# Interface mutations in a minibinder against bacterial arsenate reductase

The target is a bacterial arsenate reductase, an enzyme that reduces arsenate to arsenite. The site addressed here spans several helices and their adjoining loops, and mixes exposed hydrophobic side chains with charged ones.

Target sequence: MIELYGIPNCDTMKKARAWLAEHGIDYRFHDYKKEGIDETTLRGWIEQVGWETLLNRRGMMWRKVPPEVREHIDQASAIRLMLETPSIIKRPVLIDDKGRVHVGFKPEQYQALFG

The binder is a 70-residue miniprotein with three helices.

Starting sequence: SPPMSYDDLIARWIRRMRAEFLRLKNQEGMSIEEIARLEAERMKEEDGMSDEGEEDDLEAFVLFFEILDQ

This is the structural model for those sequences.
Amino acid sequence: MIELYGIPNCDTMKKARAWLAEHGIDYRFHDYKKEGIDETTLRGWIEQVGWETLLNRRGMMWRKVPPEVREHIDQASAIRLMLETPSIIKRPVLIDDKGRVHVGFKPEQYQALFG
Amino acid sequence: SPPMSYDDLIARWIRRMRAEFLRLKNQEGMSIEEIARLEAERMKEEDGMSDEGEEDDLEAFVLFFEILDQ
């Protein structure tokens, strides 16, 4: 079963879900608002792709984080930040049927995965 | 002075954000969407004008404030 994590109303998520639907890919959606994310799941993602890949440091949420935290960000503080504020995790996060973690959406990326 | 752990710094930040959120919601009568738009507009003004990724940032703020409201 394909697992897709994120926020349903975000433009990037809408594009990813539309792509999957158009290509007949069944998936289970996990809404960060309703489910949060537990530490075991997050650490498993980090083990595969690294915390730097998962932490969105380009958005306005990152700029709201206190400068002292931002300036010394590391794996431990990134995990705490992502657990407290799932909105700073990049989206979508797709877990393929082999359990491999994929971050972000581009049609080319998904075409390579499922095409 | 003894430094706070980063866990403590993050927790303090969340408490301050929740306090301001509750003030805007309860005392000024703003909706979560209005509060999120206010924050996004303030950040846009501080960084100059940029529309790239703005809807994703707005939805990130909406999620952030929805969690604070729980």

Binder helix 1 lies along the target stretch from K64 to T85, and helix 2 meets target M60, R63 and K64. Helix 3 runs from the target's N9–T12 segment, past M60 and M61, to K33 and P86. All structures and effects described here are computed predictions, unverified by experiment. Each variant is compared with its parent, the best design up to that point.

## The charged borders of helices 1 and 3

Consider D7E, which is predicted to leave binding about where it was. In the parent, D7 on binder helix 1 rests against target R80 and forms a salt bridge with it. Glutamate keeps the charge but is a methylene longer, and it only grazes R80. Elsewhere, binder D56 comes close to the similarly charged target D11. The salt bridge appears dispensable, and the starting design remains the parent.

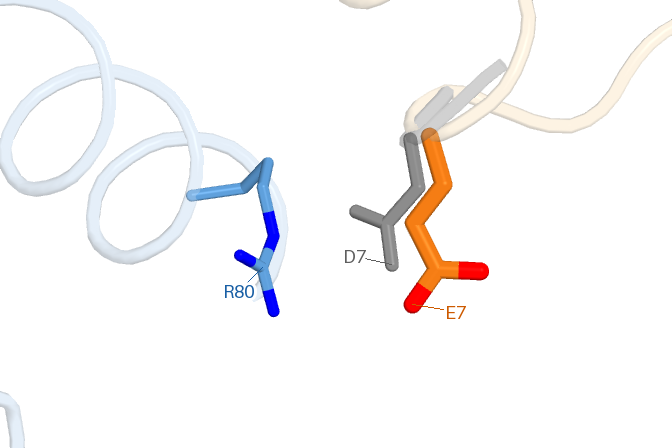
Close-up of D7E and target R80, with the old side chain in gray, the new one in orange and the target in blue. Each close-up shows one of several predicted models, with close polar atoms joined by dashes; only those that persist from model to model count as bonds in the text.

D56I+L63Y is a predicted loss for binding. Both positions lie on helix 3. Binder D56 sits against target C10 and hydrogen-bonds to T12, to the backbone of D11 and, through its own backbone, to R91. Isoleucine gives up this network and touches target M60 instead. Tyrosine at 63 keeps most of the leucine's packing, loses target P86, and adds hydrogen bonds to target D31 and the backbone of Y32 and K33. These new bonds evidently fall short of compensating, although the cost cannot be assigned to either mutation alone. Neither is kept.

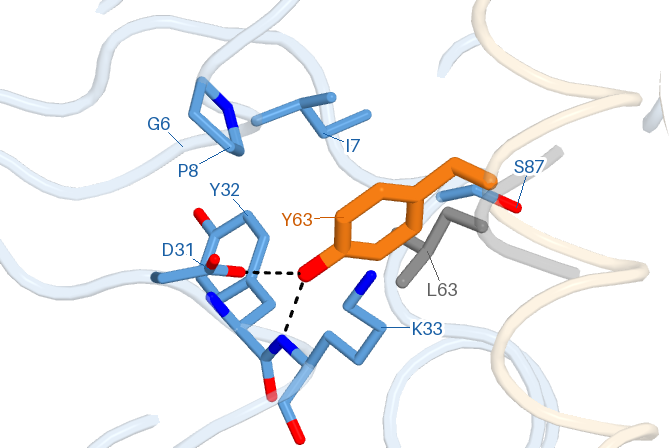
L63Y among target residues including I7, D31, Y32, K33 and S87.

With E55N installed, the design is expected to be a superior binder. E55, on helix 3, holds its negative charge close to that of target D11. Asparagine stays in contact with D11, carries no charge, and forms a hydrogen bond to that residue's backbone. Relief of the repulsion is a likely reason for the gain, possibly helped by the new bond. This variant becomes the parent.

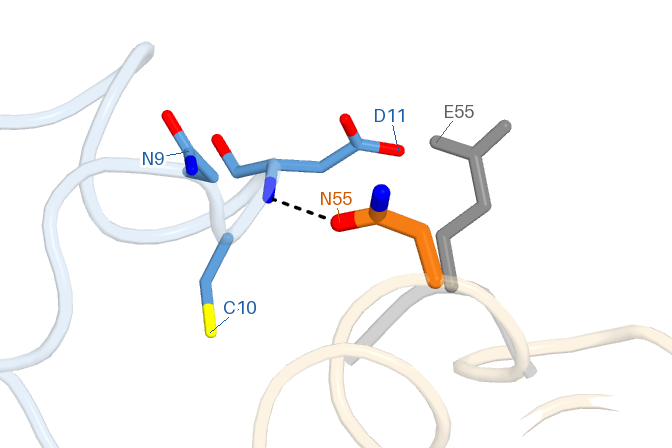
E55N beside target N9, C10 and D11.

## Helix 1 and the target surface around P66

In silico, the affinity of the W13L variant declines steeply relative to the parent. Binder W13 spreads its indole ring over target K64, V65, P66, L81 and T85, and hydrogen-bonds to the K64 backbone. Leucine reaches only P66 and has no side-chain donor. Binder E39 also loses its packing against target K64, and binder R42 brings a positive charge near that lysine. Hydrophobic character alone seems insufficient for a surface this broad, and W13 stays.

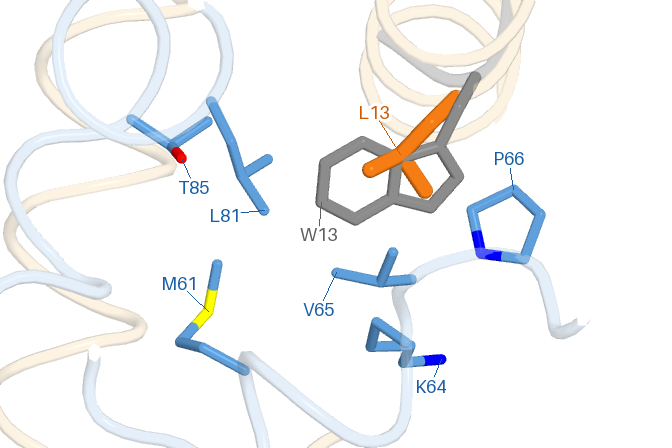
W13L against target M61, K64, V65, P66, L81 and T85.

Predicted affinity for the target after W13Y+I14E is greatly reduced. Tyrosine retains contact with target K64 and P66 but loses V65, L81, T85 and the backbone hydrogen bond. Next door on helix 1, I14 only brushes target E84 and T85, whereas a glutamate there places one acid beside another at E84. Both the smaller ring and the repulsion plausibly contribute, and this variant does not separate them. The parent is unchanged.

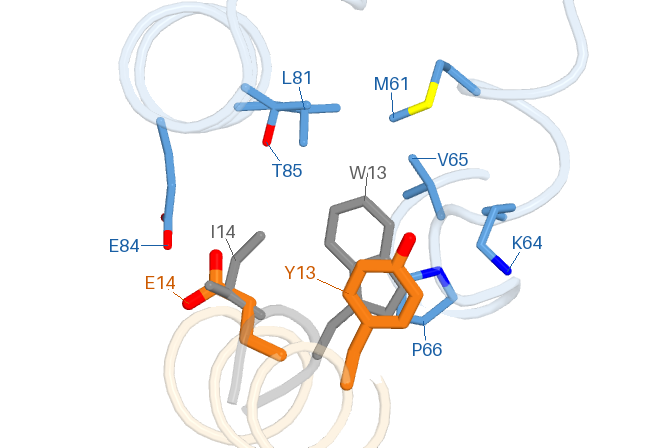
W13Y+I14E with target residues including K64, P66, L81, E84 and T85.

## The start of helix 1 and the end of helix 2

As for Y6E+D47G, the design ends up binding better in the model. On helix 1, Y6 leans on target H72 and hydrogen-bonds to it, while glutamate lies against target S77 instead. At the end of helix 2, glycine trades the salt bridge between D47 and target R63 for a hydrogen bond from the binder backbone to the same arginine. The backbone of binder M43 also bonds to R63, and binder F64 gains contact with target K64. Removing the side chain may let R63 settle against the end of the helix, but the gain belongs to the pair. Both mutations join E55N in the new parent.

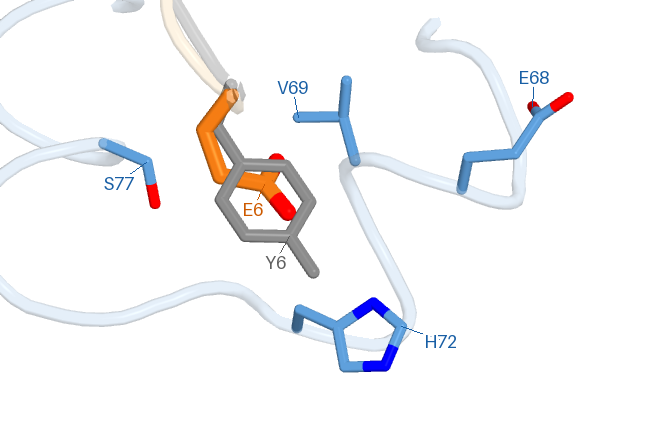
Y6E near target E68, V69, H72 and S77.

## Polar contacts of helix 3 and the preceding loop

Consider D56A, which has little effect on computed binding. Alanine abandons the aspartate's contact with target C10 and its hydrogen bonds to D11, T12 and R91, leaving only a marginal approach to R91. Binder N55 also lets go of target D11. In exchange, binder E59 bonds to the D11 backbone, and binder I10 and I14 meet target E84. These shifts may offset the losses, so the D56 network is less essential than it looks. The mutation is not adopted.

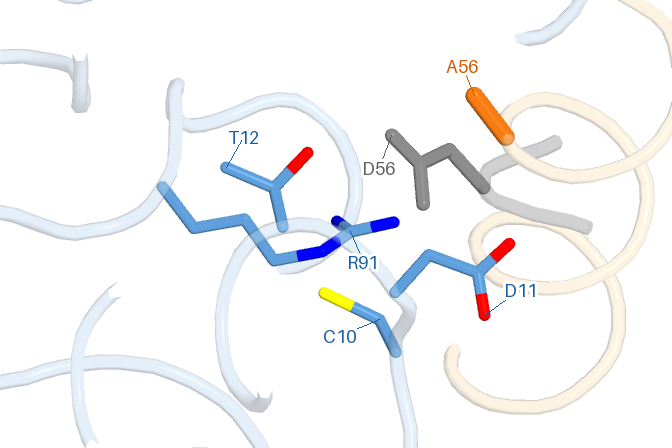
D56A with target C10, D11, T12 and R91.

D51Q is binding-neutral in the prediction. This binder loop residue pairs with target R58 through a hydrogen bond between the two backbones. Glutamine preserves that bond and adds side-chain packing and hydrogen bonding to R58. The additions bring no evident benefit, perhaps because bonds to a flexible arginine compete with water. The parent keeps D51.

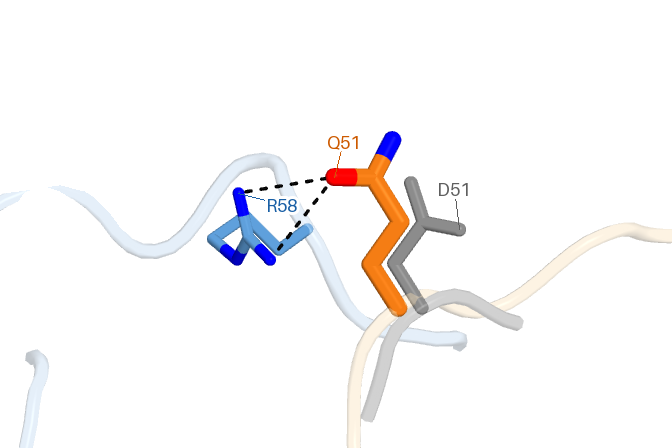
D51Q next to target R58.

## Contacts around the rim of the site

With E6K installed, the design is expected to be an equivalent binder. Lysine keeps the contact with target S77, reaches H72 and forms a salt bridge with D74, while binder F64 slips away from target K64. Tolerance of a full charge reversal suggests that the parent does not depend on a negative charge at this end of helix 1. E6 is retained.

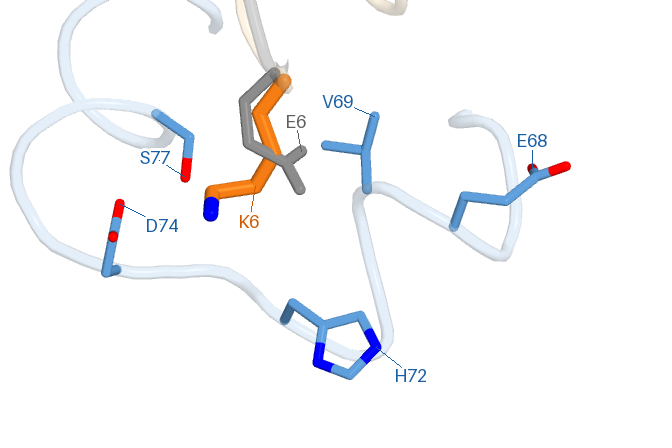
E6K among target E68, V69, H72, D74 and S77.

In silico, the affinity of the A40L+N55W variant is on par with that of the parent. On helix 2, leucine turns the alanine's glancing approach to target M60 into real packing. On helix 3, tryptophan gives up the asparagine's contacts with target C10 and D11 and bonds to the backbone of N9. The backbones of binder M43 and G47 lose their bonds to target R63. Each mutation may be neutral, or their effects may cancel. Neither is carried forward.

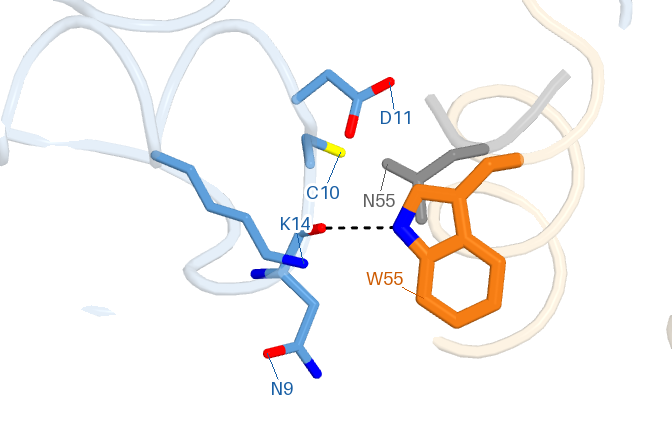
N55W beside target N9, C10, D11 and K14.

Modelled affinity after E66R is essentially unchanged. E66, late in helix 3, forms a salt bridge with target K33. Arginine still lies against K33 but sets a positive charge beside it, while binder E52 gains a hydrogen bond to target N56. The contacts do not readily explain why swapping attraction for repulsion costs so little. The parent keeps E66.

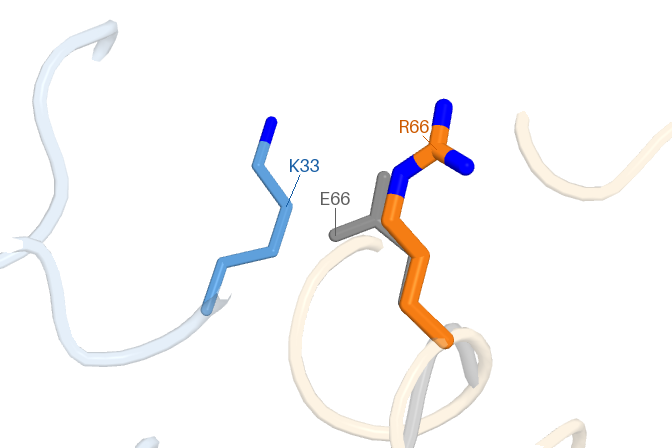
E66R next to target K33.

As for E6W, the design is predicted to bind about as well as before. Tryptophan covers target V69 and H72 as well as S77, while binder I10 loses V69 and gains target E84. The ring may therefore partly redistribute packing that already exists. Acidic, basic and aromatic side chains all perform alike at binder position 6, and the parent stays as it is.

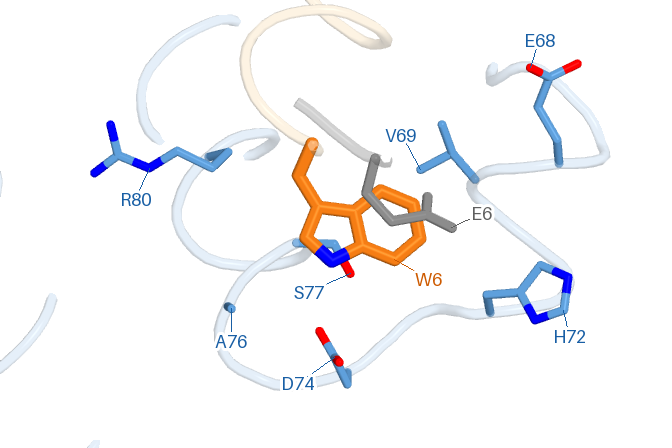
E6W with target residues including V69, H72, S77 and R80.

## The target patches at P66 and D11

Consider W13F+N55H, which worsens predicted binding. Phenylalanine on helix 1 still covers target K64, V65 and P66, but it misses L81 and cannot hydrogen-bond to the K64 backbone. Histidine on helix 3 leaves target C10 and D11 for a bond to the N9 backbone, and binder M43 and G47 lose their bonds to target R63. Similar shifts accompany A40L+N55W without a net penalty, which points to the missing indole as the likelier cause without proving it. The pair is set aside.

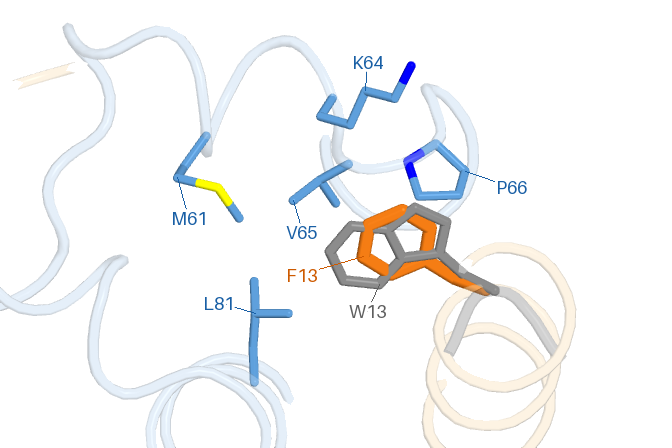
W13F against target M61, K64, V65, P66 and L81.

W13I+N55H is a large loss for computed binding. Isoleucine, like leucine, touches only target P66, and histidine again bonds to the target N9 backbone. On helix 3, D56 also loses its bonds to target T12 and R91. Because this variant and the previous one share both a parent and N55H, the difference between them traces to position 13. A flat aromatic ring appears to preserve more of the tryptophan's role than a branched aliphatic group does. The parent keeps W13 and N55.

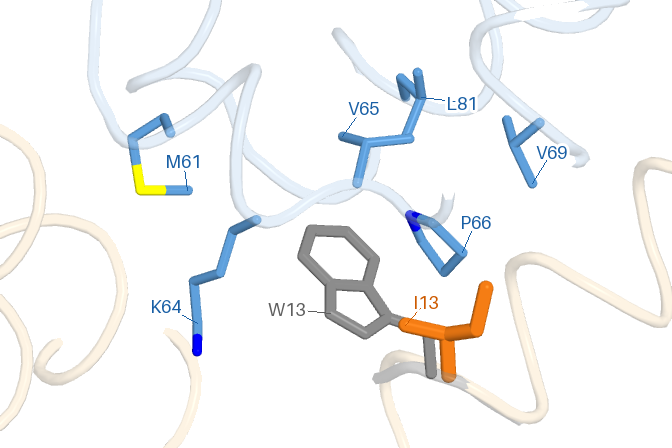
W13I against target residues including K64, V65, P66 and L81.

## The loop after helix 2 and the start of helix 3

With G48A installed, the binder is expected to match its parent. The backbone of G48, in the binder loop, hydrogen-bonds to target R63. With alanine, that bond disappears along with those from binder M43 and G47. Meanwhile A48 and binder S50 settle against target M60, and binder E52 bonds to target N56. The exchange appears roughly even, and G48 stays.

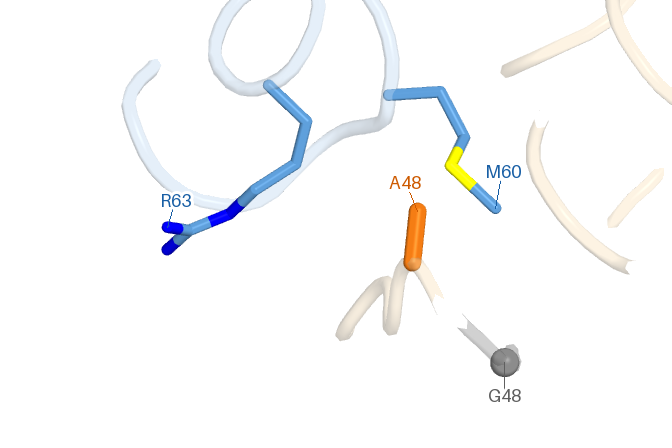
G48A near target M60 and R63, with the old binder laid onto the new pose.

In silico, the affinity of the M49D+D56L variant falls far below that of the parent. Binder loop position 49 has only slight contact with target R63, whether as methionine or aspartate. Leucine at 56 loses the aspartate's hydrogen bonds and scarcely reaches target T12 and R91, and binder N55 detaches from target D11. D56A sheds the same bonds without penalty, so their loss alone is an unlikely explanation. A bulky hydrophobic group may fit this polar spot poorly, or a new charge at 49 may disturb the binder loop. Neither mutation is kept.

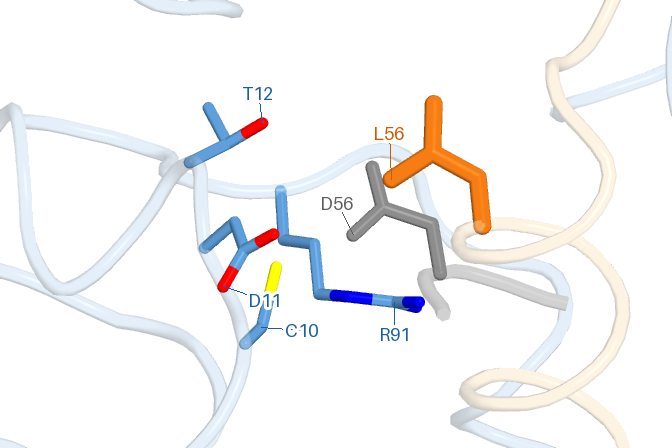
D56L with target C10, D11, T12 and R91.

## The interface as a whole

The best design carries Y6E+D47G+E55N. It is predicted to bind far better than the starting design, and its interface is modelled with confidence.

Final sequence: SPPMSEDDLIARWIRRMRAEFLRLKNQEGMSIEEIARLEAERMKEEGGMSDEGENDDLEAFVLFFEILDQ

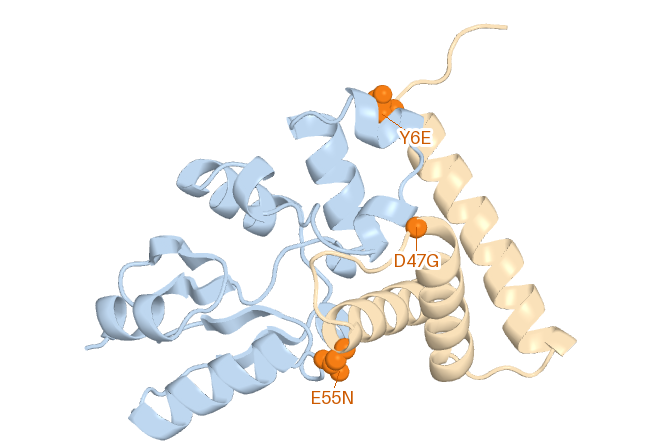
The whole final complex, with the target in pale blue, the binder in pale orange and the side chains that differ from the start as orange spheres.

Above all, the predictions favor tryptophan at binder position 13, where it covers target K64, V65, P66 and L81 and bonds to the K64 backbone. Every variant that replaces it fares worse, the phenylalanine variant least so. Further hydrophobic contact comes from binder L9 and I10 around target V69, from binder M43, F61 and F64 around target M60, M61 and K64, and from binder L63 and I67 near target P86. No variant tests these residues individually.

Near target D11, the predictions favor an uncharged residue such as asparagine at binder position 55, and either aspartate or a small alanine at 56. They also favor glycine at 47, whose backbone meets target R63, although its benefit is seen only together with Y6E. Binder positions 7, 48, 51 and 66 tolerate the substitutions tried, and position 6 accepts glutamate, lysine or tryptophan, so added contacts at these sites need not raise predicted affinity.

The clearest things to avoid in the model are a smaller side chain at 13 and glutamate at 55. On the weaker evidence of paired mutations, the predictions also disfavor bulky aliphatic residues at 56, and call for caution with tyrosine at 63 and acids at 14 or 49.